The target is a GNAT family N-acetyltransferase from Corynebacterium.

Target sequence: MIERASFSDLSATDAYAISALRTDVFYLEQSCEEPEMDWRDLEDTAEHYFIRDDNDSRKIIAYLRVIDTLDEYSSSYPRTIGRVVVDAASRGRGLSSKLLQQVIADHPDTGLILHAQTQAKGVYEKAGFHEVGETFMEAGIEHITMVRDAARGEA

Starting minibinder sequence: NWLKPPPPGAPAAEQEAFSRRVRARADELRDRARRSREGEPGAFTEESDREMMLLFDYFPRRI

Modelled complex:
């Protein structure tokens, strides 16, 4: 159900389907005015997590991306989760929650960082993330940085 | 059913009304979670938690 791939392992059809899902939501639905394709999709360490439609395997209905953290948080939280998106017709099934849990399961010894919409921060809190810093606006929506510590010495 | 989305092709106003209901419900769940952390019994239940996980699909994040 959940697939994970580097850019070089994506088929052209899958890369197209990911781009279609991200631009449908961020450009058309959210009216984001920033470039969606930031060239970080192509980084060797970039991980693409996705779920296919049950009836059309070319269609990708849920997605997120894991990339290297580039700011002052990189030492403690070297991996950034972003581009979390679910196709509008497929929402309400918990698909993004499943993707988040898979990322956590795959990165048990790695600090993780993301920017949560404040209205939805509870899912990240349940997953072990906590807030850092101040709230900020992106595309007219309030966000807060959240981090999850690596699992070290846990019983 | 407040989580039932309008059918495909429904008027834009109906789609917008649904979006407002989803966001209002998310605000209510966030407030219930806050009240629970502050000690109010029954403010956030297992059903609240399940609903929060389903609603998460409606909150995409770019960065």
């Amino acid at each position: 159900m959940i697939e994970r791939a580097s850019f070089s392992d994506l088929s052209a059809t899958d890369a197209y389907a990911i781009s279609a899902l991200r631009t449908d939501v961020f450009y058309l639905e959210q009216s984001c005015e920033e470039p969606e394709m930031d060239w970080r999709d192509l980084e060797d360490t970039a991980e693409h997590y996705f779920i296919r439609d049950d009836n059309d395997s070319r269609k990708i209905i849920a997605y997120l991306r894991v990339i290297d953290t580039l700011d002052e948080y990189s030492s403690s939280y070297p991996r950034t989760i972003g581009r979390v998106v679910v196709d509008a017709a497929s929402r309400g099934r918990g698909l993004s929650s499943k993707l988040l849990q898979q990322v956590i399961a795959d990165h048990p010894d790695t600090g993780l960082i993301l920017h949560a919409q404040t209205q939805a921060k509870g899912v990240y809190e349940k997953a072990g993330f906590h807030e850092v810093g101040e709230t900020f606006m992106e595309a007219g929506i309030e966000h807060i940085t959240m981090v999850r510590d690596a699992a070290r010495g846990e019983a | 059913n407040w989580l039932k989305p309008p059918p495909p092709g429904a008027p834009a106003a109906e789609q917008e009304a649904f979006s407002r209901r989803v966001r209002a419900r998310a605000d209510e769940l966030r407030d219930r979670a806050r009240r629970s952390r502050e000690g109010e019994p029954g403010a956030f239940t297992e059903e609240s938690d399940r609903e929060m996980m389903l609603l998460f699909d409606y909150f995409p994040r770019r960065i």

Every structure here is a computed model, and every effect on binding is predicted from those models rather than measured.

What happens if we make Ala26Met in the binder's first helix? The predicted effect is positive. Alanine only grazes the target's Gln119, whereas methionine rests against target Ala120, probably filling space that a methyl group cannot reach. This becomes the best design so far.

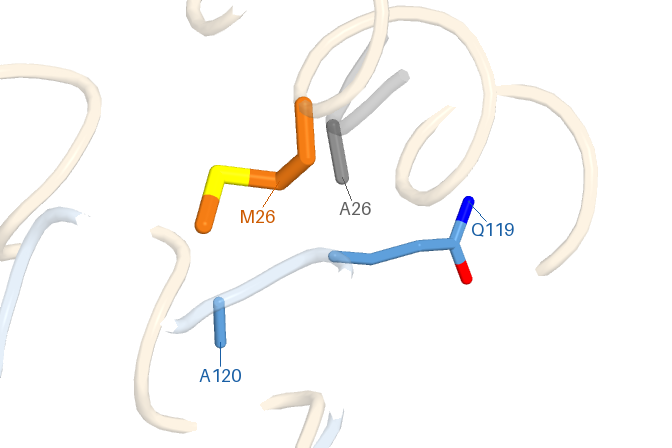
Ala26Met, with the old side chain in gray, the new one in orange, and target Gln119 and Ala120 in blue. These views use one predicted model apiece and draw its polar contacts as dashes; the description keeps to bonds found in a majority of the models.

What about Leu54Pro, in the second helix? Here the predicted effect is strongly negative, and leucine stays. Leucine lies against target Gly92 and Arg93, while the proline design cannot be placed reliably on the target. Proline lacks a backbone NH and probably disrupts the helix.

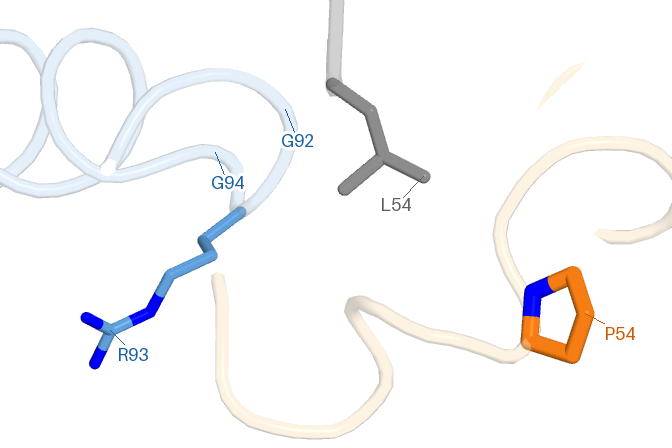
Leu54Pro overlaid on the earlier design's pose, beside target Gly92, Arg93 and Gly94.

How does a charge reversal in the binder's tail, Arg61Glu, turn out? It has a positive predicted effect, and we keep it. Both residues pair their backbone with target Arg83 and Val84. Arginine also hydrogen-bonds to target Tyr124 and the backbone of Ile81 and His115; glutamate instead reaches His143 and the backbone of Gln117. A shorter side chain without positive charge may suit this site better.

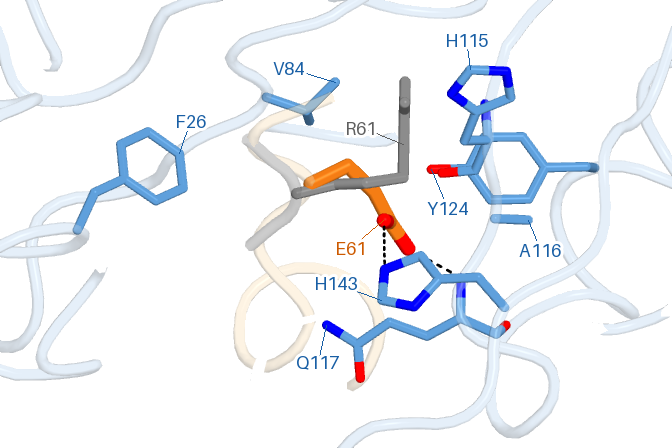
Arg61Glu among target Val84, His115, Gln117, Tyr124 and His143.

What would you expect from Met53Asp, in the second helix? The predicted effect is positive, so it is carried forward. Methionine leans on target Ser97, Val123 and Lys126. Aspartate gives up Val123 but hydrogen-bonds to the serine and forms a salt bridge with the lysine, apparently a better match for these polar neighbours.

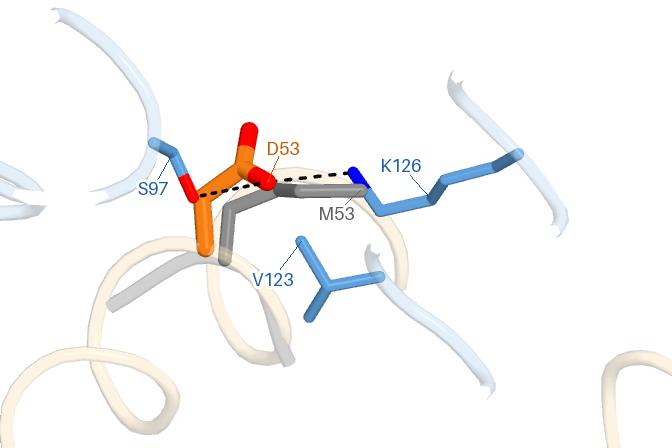
Met53Asp with target Ser97, Val123 and Lys126.

And Asp49His, one turn earlier? The predicted effect is neutral, and aspartate remains. Histidine loses the salt bridge to target Lys126 but still touches it and keeps the hydrogen bond from its own backbone. Perhaps the bridge is dispensable because the binder's Asp53 also pairs with that lysine.

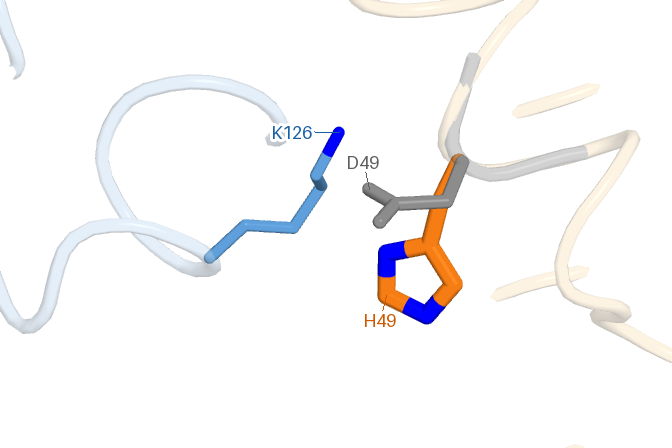
Asp49His beside target Lys126.

What does Ile63Thr do at the binder's very end? Its predicted effect is also neutral, so it is not adopted. Isoleucine contacts target His115, Phe136, Glu138 and His143, while threonine hydrogen-bonds to His115 and Glu138. The new polar bonds may just repay the lost packing.

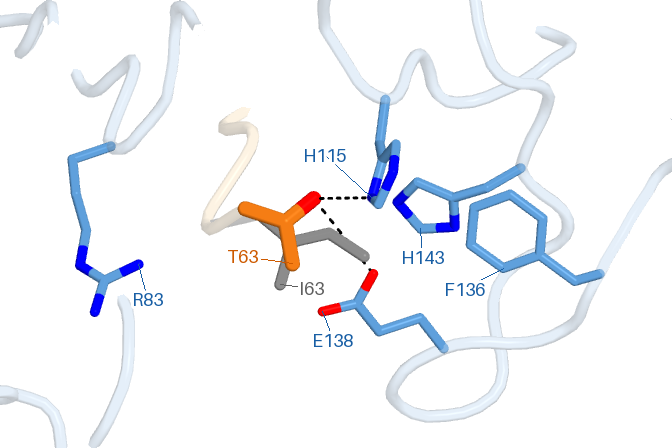
Ile63Thr with target His115, Phe136, Glu138 and His143.

What if Ile63Gln is combined with Arg30Asn in the first helix? The pair has a positive predicted effect and gives the best design so far. Arg30 sits near the target's like-charged Lys121; asparagine removes that pairing and hydrogen-bonds to the backbone of target Gln119 and Gly122. Gln63 makes hydrogen bonds with target His115 and Arg83 where isoleucine only packed. Either mutation could be responsible.

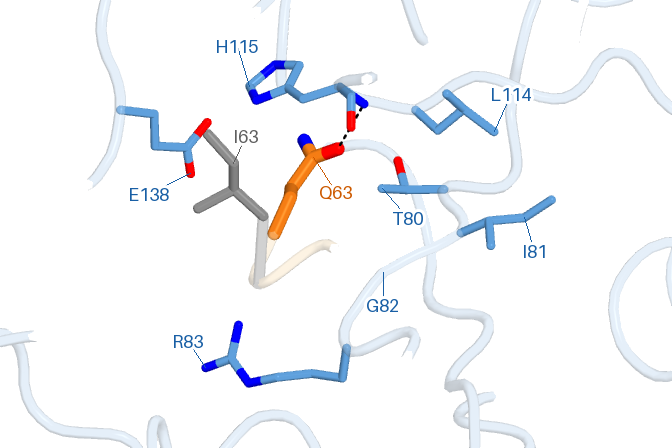
Ile63Gln near target Thr80, Arg83 and His115.

How do Arg21Ala and Ala33Leu in the first helix fare together with Leu54Tyr in the second? The predicted effect is positive, and all three are kept. Position 21 has no lasting contact with the target before or after. Leu33 reaches target Gly122, which alanine did not, and Tyr54 keeps leucine's contact with target Gly92 but not Arg93. The added packing at 33 may help, though we cannot divide the credit.

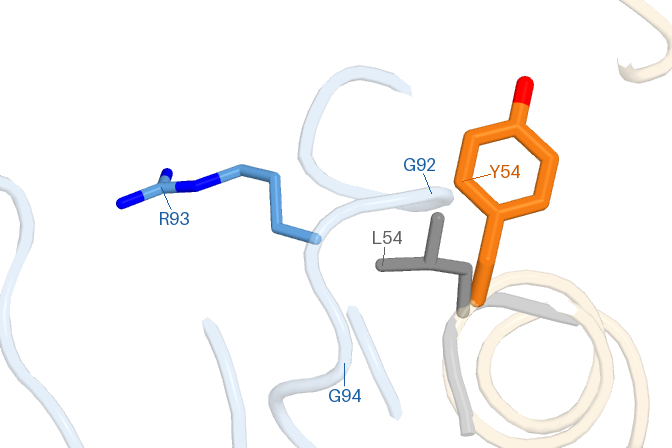
Leu54Tyr beside target Gly92, Arg93 and Gly94.

What follows from Arg37Ala, Asp49Asn and Gln63Met, spread over both helices and the tail? Together they are predicted to be neutral, and none is retained. Ala37 loses arginine's hold on target Glu125, Asn49 replaces the salt bridge to target Lys126 with a hydrogen bond, and Met63 touches target His115 without glutamine's hydrogen bonds. The contacts do not explain why these losses cost so little.

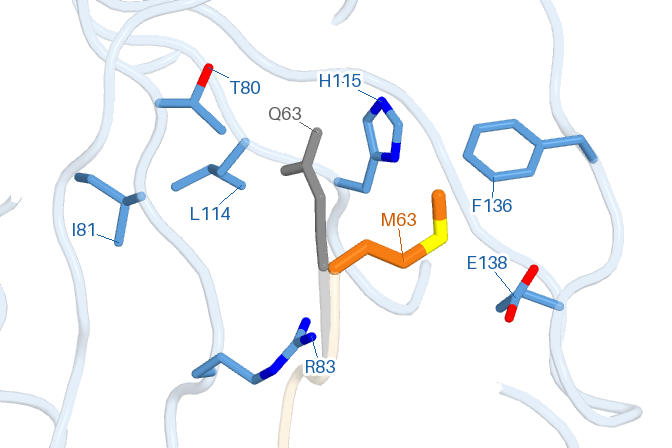
Gln63Met with target Arg83, His115 and Glu138 among its neighbours.

What would Arg62Pro do to the tail? The predicted effect is neutral, leaving arginine in place. Arginine forms salt bridges with target Glu34 and Glu36 and pairs with the backbone of Arg83. Proline loses these but still touches target Phe26 and accepts a hydrogen bond from Arg83. A stiffer tail, or relief from repulsion by that target arginine, might compensate.

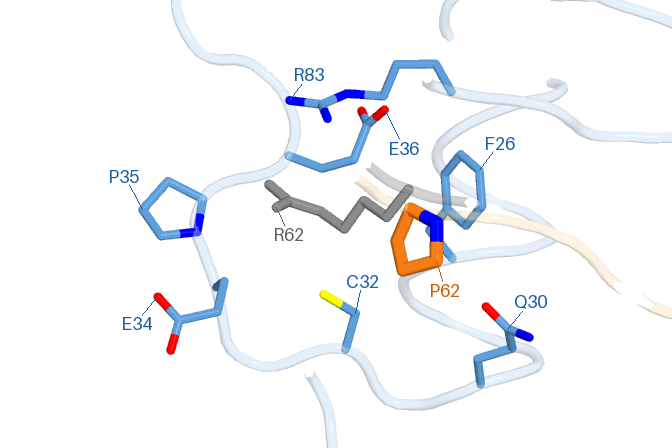
Arg62Pro with target Phe26, Glu34, Glu36 and Arg83.

Where do Asp27Thr in the first helix and Met52Asp and Tyr54Gln in the second take us? To a strongly negative predicted effect, so we keep none. Thr27 loses the hydrogen bond to target Gln119. Asp52 gains a salt bridge with target Lys126 but abandons methionine's packing on Gly122 and Val123, while Gln54 still touches target Gly92. Uncovering that nonpolar patch is a plausible cause, but it is not tested alone.

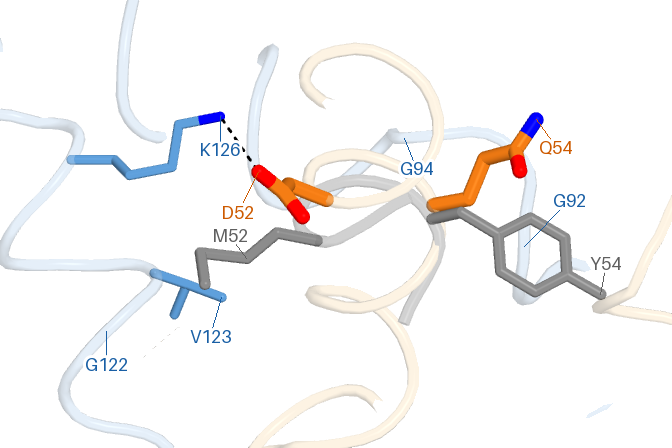
Met52Asp and Tyr54Gln with target Gly92, Gly122, Val123 and Lys126.

How about Arg23Tyr in the first helix, with Phe59Leu and Glu61Gln in the tail? The predicted effect is neutral, and the best design so far stands. Tyr23 touches target Gln119 but lacks arginine's hydrogen bonds to it and Gln117. Leu59 keeps target Gln119 and Ala120 while losing Gln117. Gln61 preserves the bonds to the target's backbone but not to His143, which suggests that a negative charge is not essential here.

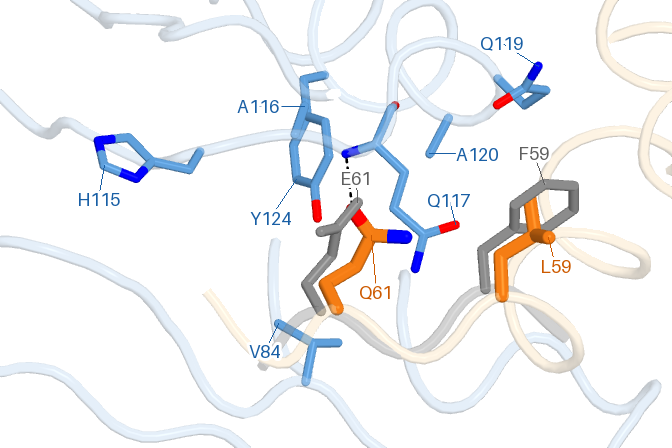
Glu61Gln and Phe59Leu with target Val84, Gln117, Gln119, Ala120 and Tyr124.

What does one extra methylene do in Asp27Glu? It is predicted to be neutral, and aspartate stays. Both acids touch target Gln119 and hydrogen-bond to it, so this site seems to accommodate either length.

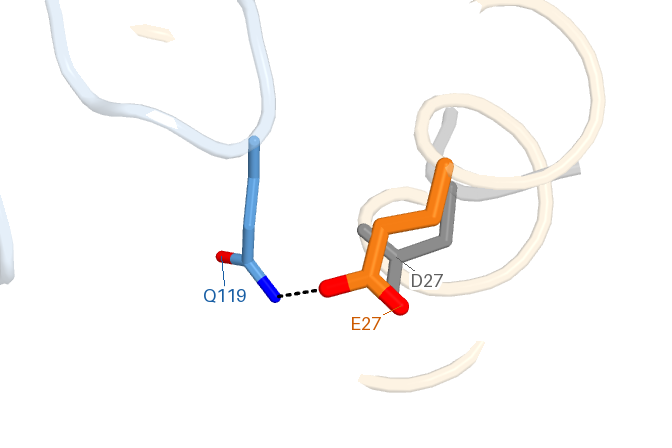
Asp27Glu beside target Gln119.

And if an acid becomes an amide, with Asp57Asn in the second helix? The predicted effect is strongly negative, and the mutation is dropped. Aspartate hydrogen-bonds to the target backbone from Gly92 through Ser96, and to the Ser96 side chain. Asparagine still touches target Val86 and Arg91 but loses that whole network. Backbone NH groups at the start of a helix make a good cradle for an anion, which probably explains why similar shape is not enough.

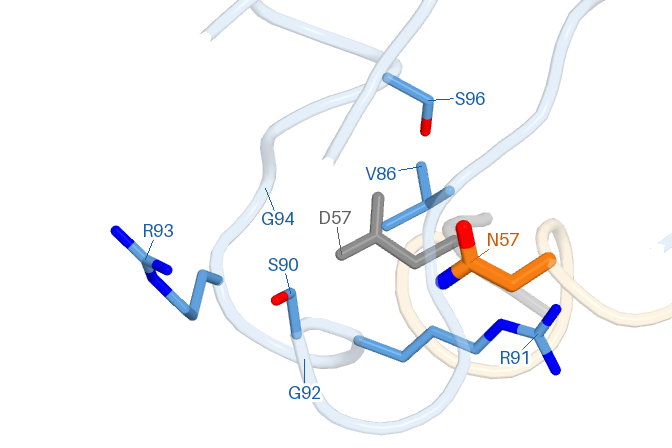
Asp57Asn with target Val86, Arg91, Gly92, Arg93, Gly94 and Ser96.

What comes of Arg23Leu on its own? A neutral predicted effect, so arginine is retained. Leucine rests on target Gln119 without arginine's hydrogen bonds to Gln117 and Gln119, and the binder's Asp27 also lets go of Gln119. These polar contacts appear to contribute little.

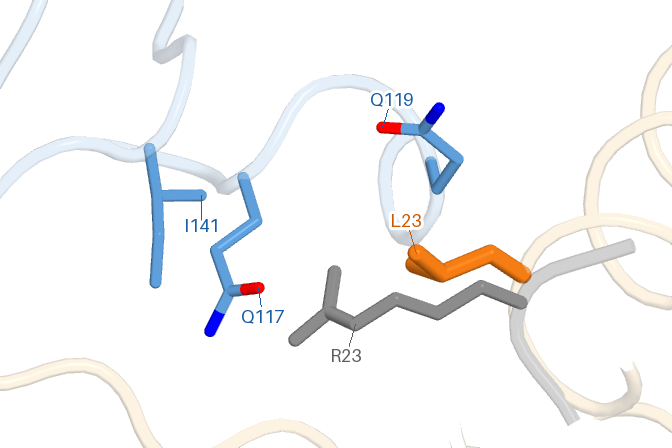
Arg23Leu near target Gln117, Gln119 and Ile141.

How does a longer amide behave, in Asp57Gln? Its predicted effect is strongly negative, and aspartate stays. Glutamine touches target Val86 and Arg91, but of aspartate's hydrogen bonds it keeps only that to the Gly92 backbone. With both amides faring badly, the site seems to need negative charge, perhaps on a short side chain.

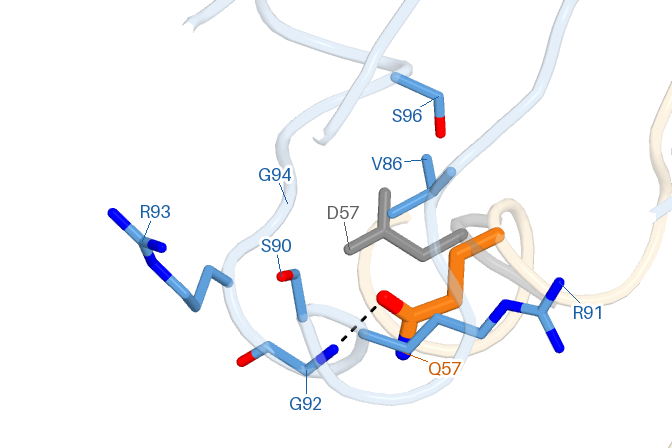
Asp57Gln with target Val86, Arg91, Gly92 and Ser96.

What do you make of Leu33Thr, Asp53Ser and Arg62Lys, one in each helix and one in the tail? The predicted effect is negative, and they are set aside. Thr33 loses the packing on target Gly122, and Ser53 loses the hydrogen bond to target Ser97 and the bridge to Lys126. Lys62 keeps the bridge to target Glu36 but not Glu34. Since proline was tolerated at 62, the helix mutations are likelier causes, though neither is isolated.

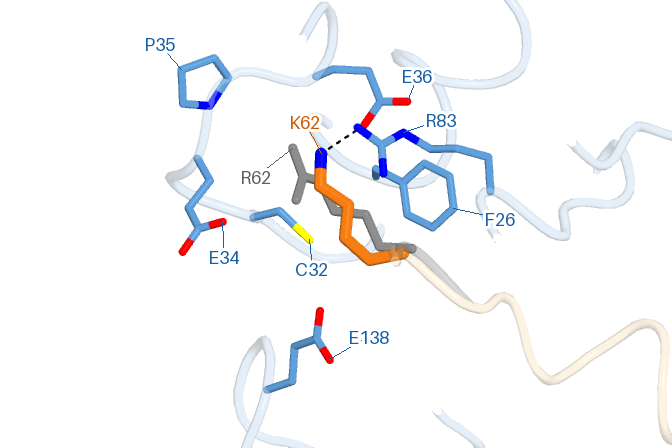
Arg62Lys with target Phe26, Glu34, Glu36 and Arg83.

What happens with Gln63Thr at the tip of the tail? The predicted effect is neutral, and glutamine remains. Threonine keeps a hydrogen bond to the target's His115 side chain, loses those to its backbone and to Arg83, and gains one to Glu138. It looks like an even trade.

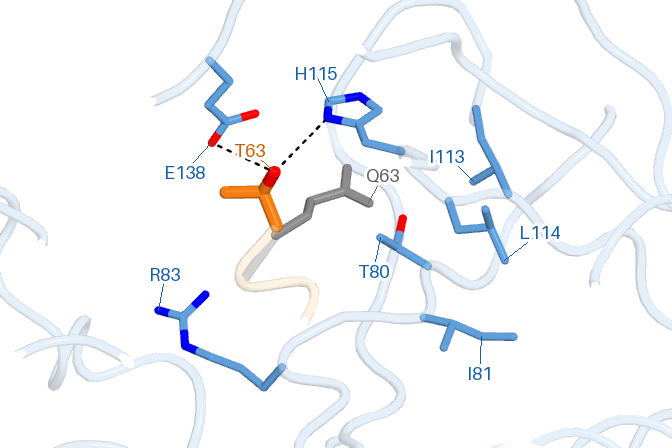
Gln63Thr with target Arg83, His115 and Glu138.

Which design is best overall? It is the one carrying Arg21Ala, Ala26Met, Arg30Asn, Ala33Leu, Met53Asp, Leu54Tyr, Arg61Glu and Ile63Gln, whose combined predicted effect relative to the start is strongly positive.

Its sequence: NWLKPPPPGAPAAEQEAFSRAVRARMDELNDRLRRSREGEPGAFTEESDREMDYLFDYFPERQ

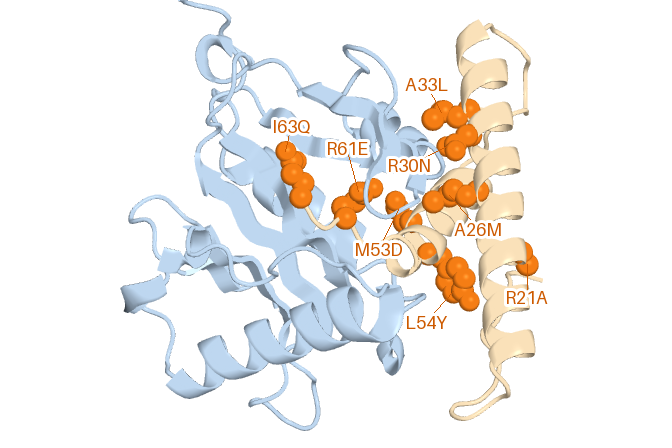
The final complex, with the target in pale blue, the binder in pale orange and the mutated side chains as orange spheres.

So what does this target want from a binder? Above all, the predictions favor aspartate at binder position 57, cradled by the target backbone from Gly92 to Ser96. Single mutations also support methionine at 26 against target Ala120, aspartate at 53 between target Ser97 and Lys126, and a mid-sized polar residue such as glutamate at 61, where the tail pairs with a target strand. Evidence from combined mutations, and so less certain, favors asparagine at 30 and nonpolar side chains at 33 and 52, over target Gly122 and Val123. The binder's Phe56, Tyr58 and Pro60 also line the interface but were never varied, while positions 23, 27, 49, 62 and 63 each tolerate some substitution.

The predictions argue against an amide at 57, proline in the helix at 54, arginine at 61 and, tentatively, an acid at 52.